# Mutations in a minibinder against an HPt domain-containing protein

The target was an HPt domain-containing protein from Eubacteriales.

Target sequence: MQRTDRAAFGISDFYEAVGGDLDEVIDRLEDLDMVKENLLDFSEDTAYAELTENLRKNDSKDAFRAAHTLKGICYTFGIGRLGDSAAAICEELRRGAFPTGEMTERLTKEYDLVIRAIGRLRDGR

Starting binder sequence: NLEDYFSSKSARFLIFVYLKIGYKKIKKKDPKKAKKIKKLLDILKKKGISDKKFKKVFNKIKKEFGDSFQKFFDPFFE

Predicted starting complex, target first:
Amino acid sequence: MQRTDRAAFGISDFYEAVGGDLDEVIDRLEDLDMVKENLLDFSEDTAYAELTENLRKNDSKDAFRAAHTLKGICYTFGIGRLGDSAAAICEELRRGAFPTGEMTERLTKEYDLVIRAIGRLRDGR
Amino acid sequence: NLEDYFSSKSARFLIFVYLKIGYKKIKKKDPKKAKKIKKLLDILKKKGISDKKFKKVFNKIKKEFGDSFQKFFDPFFE
């Protein structure tokens, strides 16, 4: 596998890949290096794992906190698609209901998309 | 309430990010206070920090932020 000499995968490419808004994030965080540093730290974050584990355990209170936290992280870093899927789950849990299989399937698909994009950002390609 | 999230590692990450945002704003205006906050943030970042220690250090940082802390956090978690 060969990396192109003129094209590296940067922060702008990351936001394009995840369907996010880089300009909005720069405006909020005021520091592009801070954005990149925290996105790379996101791959070490456990909010998704905590959410899925607590849903499996029927622990609605800890699932709610995990969903709320994941939503907050996503919106802070401009990852609106994953954030929206977390927000939908957060609202079901707030209502005392559990998310449908379709909702959790979407969450996992959006999460995988983001994690793959973070991997590319870390590697530069 | 915010303290309900202190036992969650993922919530600690989000809290830490918001504290870093606040730290960067303070650093522009008051470098001496920012140095104090930076030392506290470095403690808060440590892996394996107990819930009790996290709360203690968090409250020290909150005190350093003063009134601006409320504007950063309360609407987000309430």

All structures and binding effects described here were predicted by computation, not measured in a laboratory.

## Lys25Arg

Lys25Arg left predicted binding about the same. In binder helix 2, lysine had formed a salt bridge with target Glu30, whereas arginine only grazed target Arg28 and Glu30. New hydrogen bonds from binder Ser10 to target Thr46 and Ala47 may have compensated. The starting design remained the template, meaning the best design so far and the parent of the next mutant.

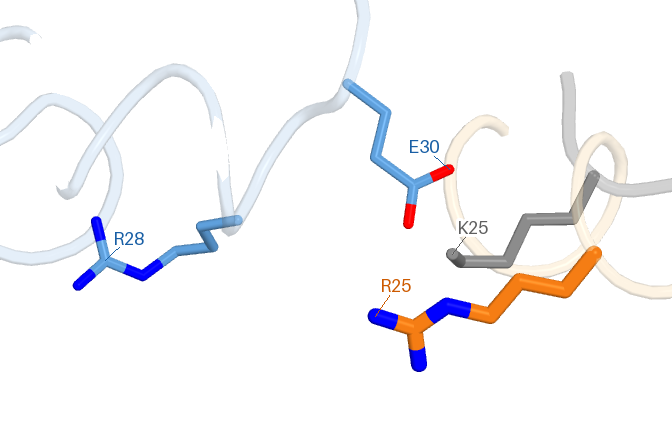
Lys25Arg beside target Arg28 and Glu30, with the old side chain gray, the new orange and target residues blue. In every panel, a dashed line is a polar contact in that particular model; the text follows the consensus of the predictions, so the two can differ.

## Tyr18Glu, Lys20Gln and Lys24Trp

Combining Tyr18Glu, Lys20Gln and Lys24Trp in helix 2 gave a comparable predicted binder, which was not retained. Glutamate preserved the hydrogen bond to target Thr76, glutamine lost the one to target Asn38, and tryptophan replaced a salt bridge to target Asp31 with packing.

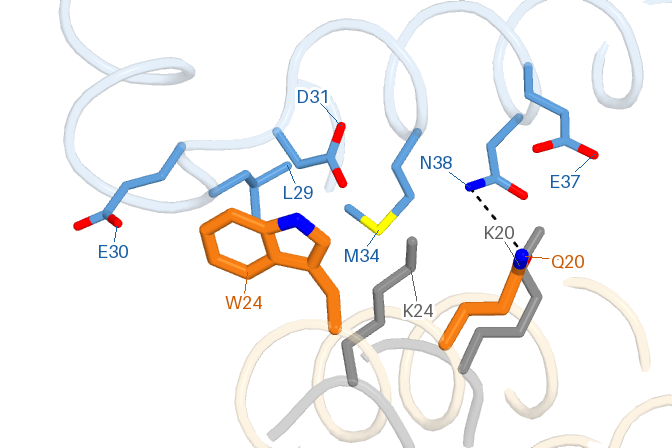
Lys24Trp and Lys20Gln near target Asp31, Met34 and Asn38.

## Lys20Tyr

The Lys20Tyr mutant was a better predicted binder and became the template. Tyrosine still rested against target Met34 but gave up the hydrogen bond to target Asn38. An aromatic ring may suit the methionine surface, although binder Ser10 also gained hydrogen bonds to target Thr46 and Ala47.

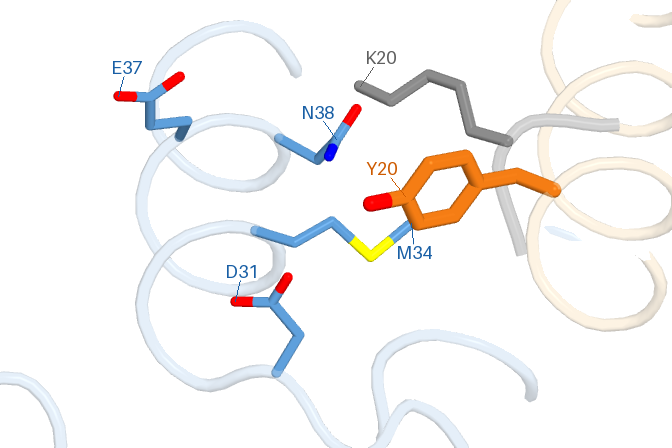
Lys20Tyr near target Asp31, Met34 and Asn38.

## Lys28Arg, Phe77Trp and Glu78Asn

Lys28Arg, Phe77Trp and Glu78Asn together produced a better predicted binder, and all were carried forward. Arginine maintained the salt bridge from helix 2 to target Glu30. In the binder's tail, tryptophan brushed target His68 where phenylalanine had made no stable contact, while position 78 stayed marginally in touch with target Lys71. No single mutation could be credited.

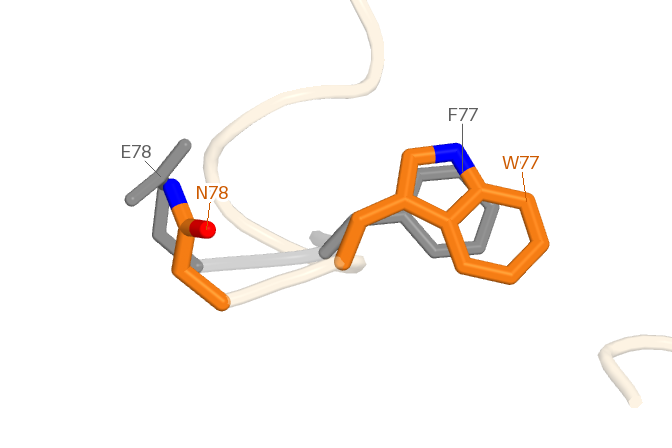
Glu78Asn and Phe77Trp, with no target residue near enough to draw.

## Pro75Lys

With Pro75Lys in helix 5, the design was a better predicted binder and became the template. Neither residue contacted the target steadily, so the effect was probably indirect, perhaps through release of proline's backbone constraint. Binder Ile21 gained packing against target Arg28. In this template, the backbones of binder Trp77 and Asn78 hydrogen-bonded to target His68 and Lys71, respectively.

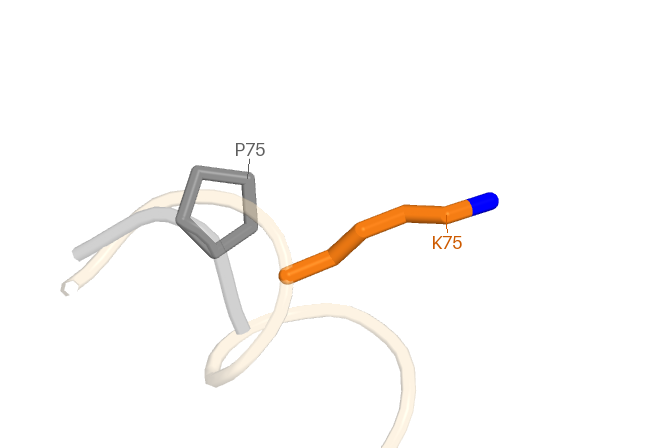
Pro75Lys, with the old binder laid onto the new pose and no target residue near enough to draw.

## Asp4Glu, Ser8Lys and Trp77His

Asp4Glu, Ser8Lys and Trp77His made a far poorer predicted binder. In the template, these positions had supplied a salt bridge to target Arg65, a hydrogen bond to target Glu50 and packing against target His68. The mutant could not be placed reliably on the target, leaving its contacts unknown.

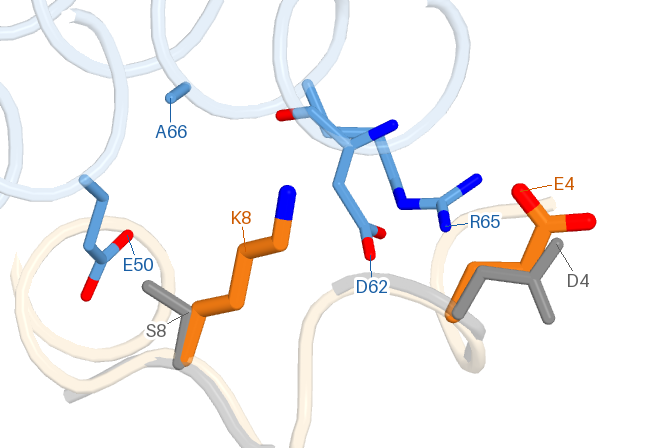
Ser8Lys and Asp4Glu laid onto the template's pose, near target Glu50 and Arg65.

## Ser8Lys, Tyr20Leu and Asn78Asp

The mutant carrying Ser8Lys, Tyr20Leu and Asn78Asp was a much poorer predicted binder. The original residues had hydrogen-bonded to target Glu50, Asp31 and Lys71, respectively, and no dependable binding arrangement emerged for their replacements. The loop mutation Ser8Lys, shared with the preceding mutant, was a plausible but unproven cause.

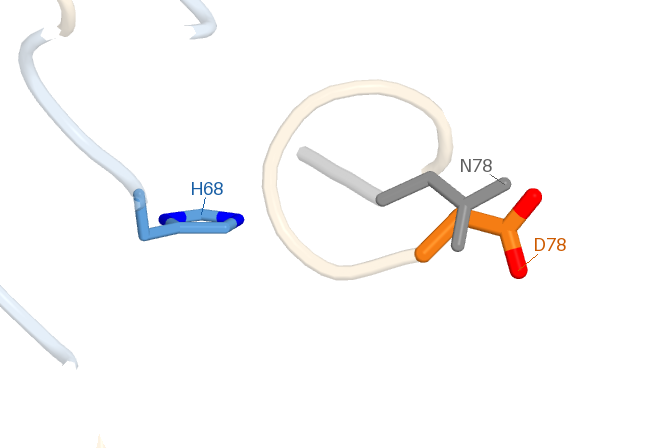
Asn78Asp laid onto the template's pose, near target His68.

## Ile21Val

Ile21Val yielded a far poorer predicted binder. Isoleucine in helix 2 had packed against target Arg28 and Leu29, which valine, one carbon smaller, scarcely reached. Binder Ser8 also lost its hydrogen bond to target Glu50. Side-chain reach therefore seemed important here.

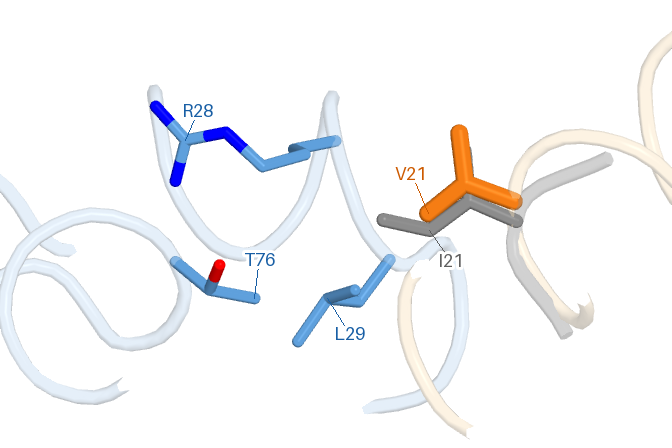
Ile21Val beside target Arg28, Leu29 and Thr76.

## Phe13Leu, Tyr18Trp and Glu64Tyr

Together, Phe13Leu, Tyr18Trp and Glu64Tyr gave a much poorer predicted binder. Phenylalanine in helix 2 had lain against target Asn38, Ile73 and Phe77, but leucine only skimmed the first. Tryptophan gained a hydrogen bond to target Thr76, and position 64 in helix 4 remained out of contact. Lost aromatic packing may have contributed, though the mutations were not separated.

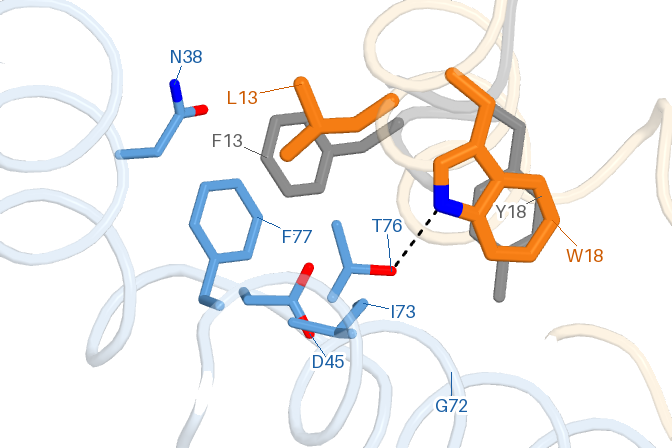
Phe13Leu and Tyr18Trp near target Asn38, Ile73, Thr76 and Phe77.

## Ser10Ala

The Ser10Ala mutant was a poorer predicted binder. Serine in helix 2 had hydrogen-bonded to target Asp45 and the backbone of target Thr46 and Ala47. Alanine retained only the packing against target Ala47, suggesting that the hydroxyl group mattered.

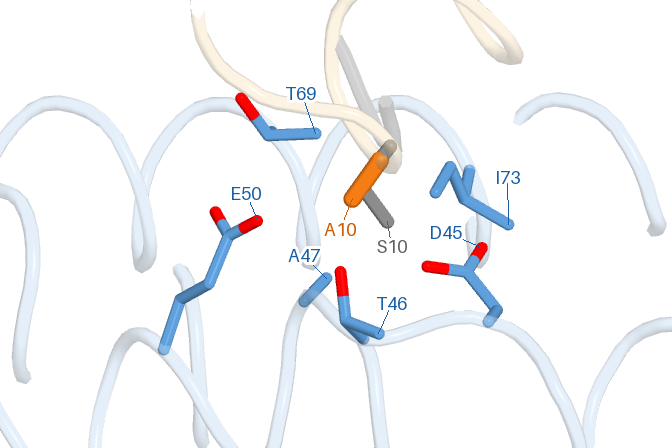
Ser10Ala beside target Asp45, Thr46 and Ala47.

## Tyr5Phe, Leu14Ser and Arg28Ile

Tyr5Phe, Leu14Ser and Arg28Ile resulted in a far poorer predicted binder. Lacking the hydroxyl, position 5 in helix 1 lost its hydrogen bond to target His68. Serine bonded to target Thr76 in place of leucine's packing against target Thr69, Gly72 and Ile73, and isoleucine could not form the salt bridge to target Glu30. The binder also shifted, and the individual effects could not be separated.

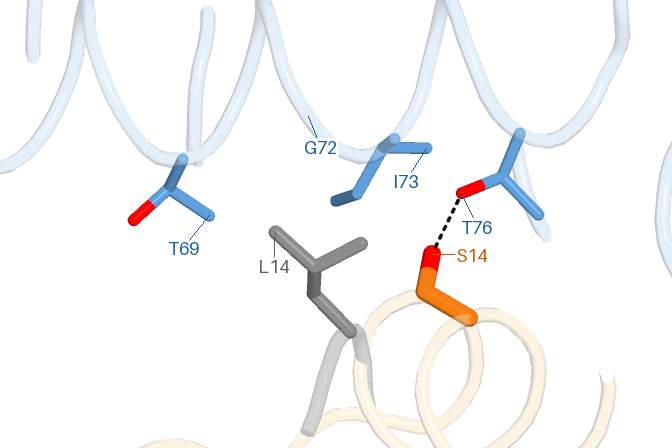
Leu14Ser near target Thr69, Gly72, Ile73 and Thr76.

## Phe13Met

Phe13Met made the design a poorer predicted binder. Methionine kept the packing against target Ile73 but not against target Asn38 or Phe77. A flexible chain apparently covered this surface less well than a broad ring, consistent with the earlier leucine mutant.

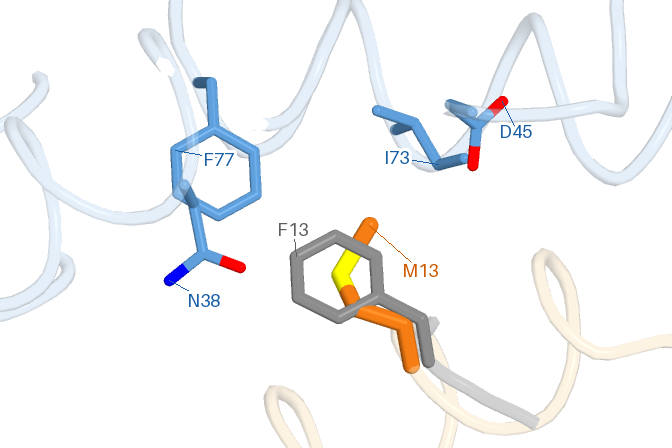
Phe13Met beside target Asn38, Ile73 and Phe77.

## Tyr20Glu, Lys24Leu and Arg28Trp

With Tyr20Glu, Lys24Leu and Arg28Trp, the mutant was a much poorer predicted binder. Glutamate and leucine both lay against target Met34, but tyrosine's hydrogen bond to target Asp31 and arginine's salt bridge to target Glu30 disappeared. Adding negative charge while removing positive charge probably suited this acidic loop badly.

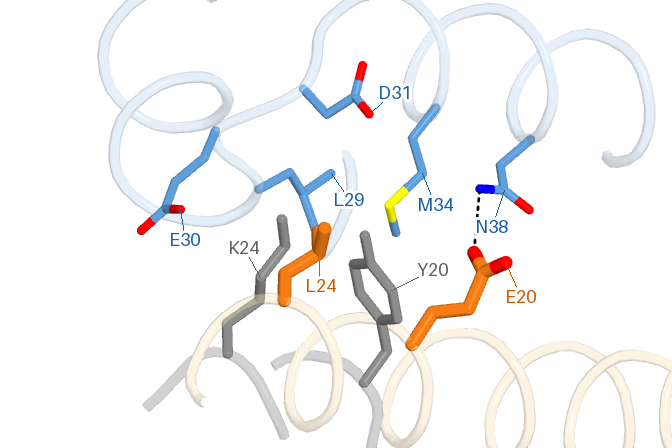
Tyr20Glu and Lys24Leu near target Glu30, Asp31 and Met34.

## Tyr18Trp, Ile21Ala and Ile26Val

Introducing Tyr18Trp, Ile21Ala and Ile26Val into helix 2 gave a far poorer predicted binder. The binder shifted, with tryptophan settling against target Arg28 and alanine losing isoleucine's packing against target Arg28 and Leu29. Position 26 made no stable contact before or after. Given the Ile21Val result, shortening position 21 was a likely contributor.

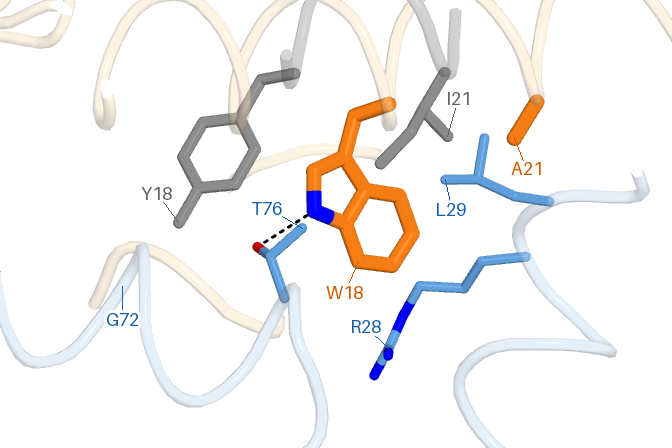
Ile21Ala and Tyr18Trp near target Arg28, Leu29 and Thr76.

## Asp42Lys

Asp42Lys, a charge reversal in helix 3, produced a poorer predicted binder. Neither side chain engaged the target steadily, so the contacts did not explain the result.

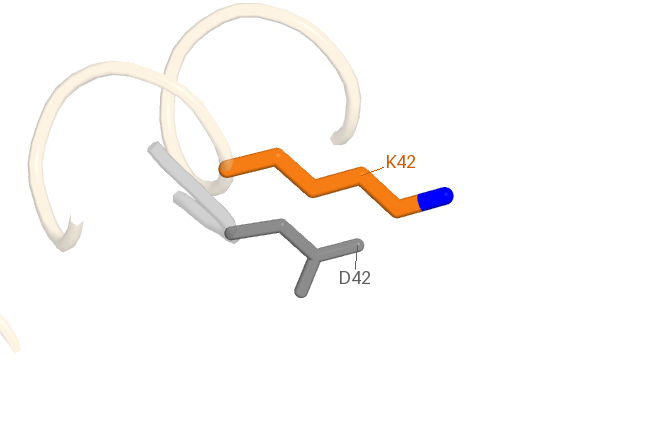
Asp42Lys, with no target residue near enough to draw.

## Leu14Phe

The Leu14Phe mutant was a much poorer predicted binder. Phenylalanine in helix 2 still covered target Gly72 and Ile73 but exchanged target Thr69 for Thr76. The binder moved, breaking the links from its Asp4 and Ser8 to target Arg65 and Glu50. The ring was probably too bulky for the space leucine had filled.

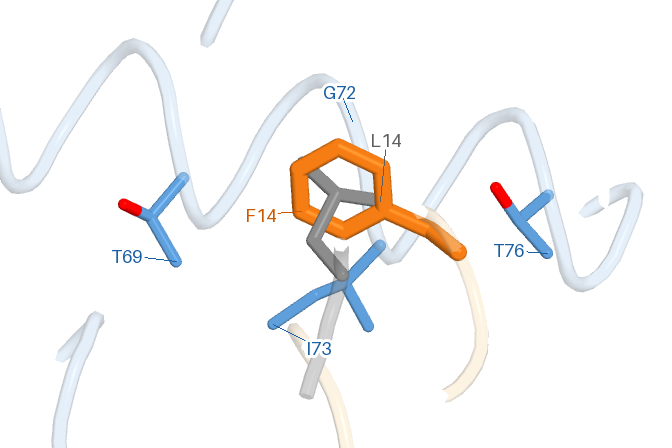
Leu14Phe beside target Thr69, Gly72, Ile73 and Thr76.

## Ser10Trp

Ser10Trp gave a far poorer predicted binder. Tryptophan kept a hydrogen bond to target Asp45 and spread across target Asp41, Phe42 and Ile73, but serine's bonds to the target backbone were lost. Binder Ser8, Leu14 and Val17 also lost contacts, suggesting that the large ring disturbed the surrounding fit.

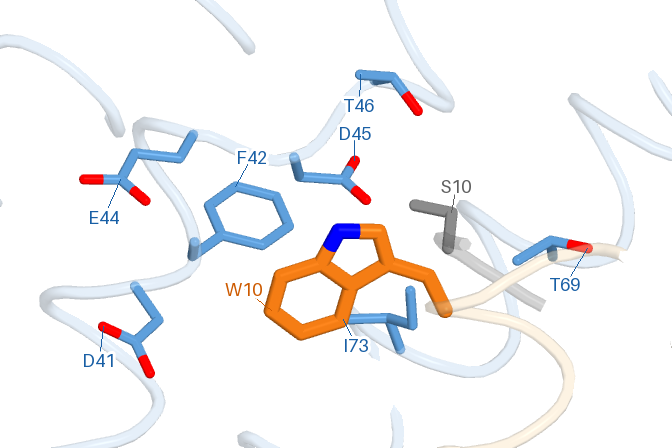
Ser10Trp near target Asp41, Phe42, Asp45 and Ile73.

## Phe16Met, Val17Ser and Tyr18Thr

Phe16Met, Val17Ser and Tyr18Thr in helix 2 made a much poorer predicted binder. Valine had packed against target Met34 and Phe77, whereas serine kept only the latter, and positions 16 and 18 lost their faint contacts. A polar group on this nonpolar surface may have been costly, though it was not tested alone.

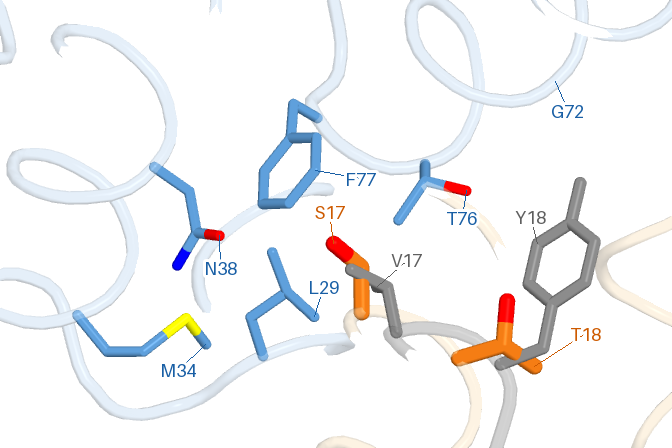
Val17Ser and Tyr18Thr near target Met34, Thr76 and Phe77.

## Asp4Leu

With Asp4Leu in helix 1, the design was a poorer predicted binder. Leucine still leaned on target Arg65 but could not form aspartate's salt bridge, which suggested that the charge was useful. The backbone hydrogen bond from binder Asn78 to target Lys71 also disappeared.

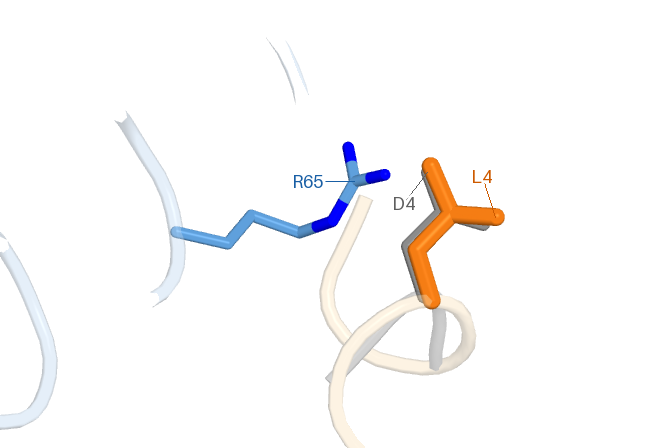
Asp4Leu beside target Arg65.

## The final design and the target's preferences

The best design carried Lys20Tyr, Lys28Arg, Pro75Lys, Phe77Trp and Glu78Asn. It was a far better predicted binder than the starting design, and its interface was modelled with confidence.

Final binder sequence: NLEDYFSSKSARFLIFVYLYIGYKKIKRKDPKKAKKIKKLLDILKKKGISDKKFKKVFNKIKKEFGDSFQKFFDKFWN

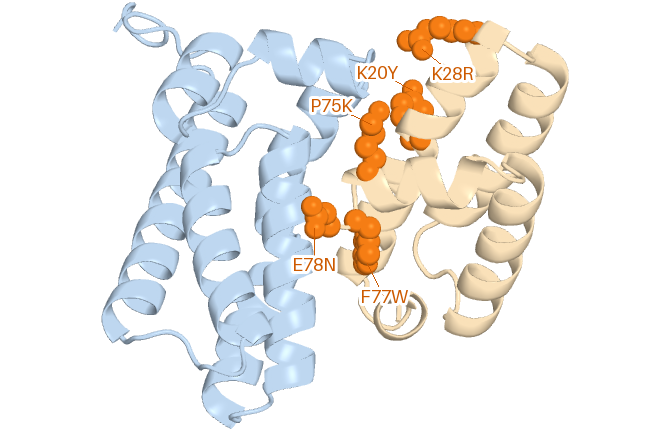
The final complex, with the target pale blue, the binder pale orange and the mutated side chains as orange spheres.

The predictions favored a closely fitted nonpolar face on binder helix 2. This comprised an aromatic Phe13 against target Ile73 and Phe77, a medium-sized Leu14 over target Gly72, and an Ile21 long enough to reach target Arg28 and Leu29. Over target Met34 they favored an aromatic Tyr20 and, less certainly, a nonpolar Val17.

Around that face, they favored a small hydroxyl side chain at binder position 10, facing target Asp45 to Ala47, and an acid at position 4, facing target Arg65. Combined mutants gave weaker support for keeping binder Tyr5, Ser8 and a basic residue at 28, opposite target His68, Glu50 and Glu30, respectively. Away from direct contact, binder Lys75 was preferred to proline and Asp42 to lysine. The changes to avoid, according to the predictions, were bulky rings at binder positions 10 and 14, a shorter side chain at 21, loss of the ring at 13, and probably a more negative surface opposite the target's acidic loop.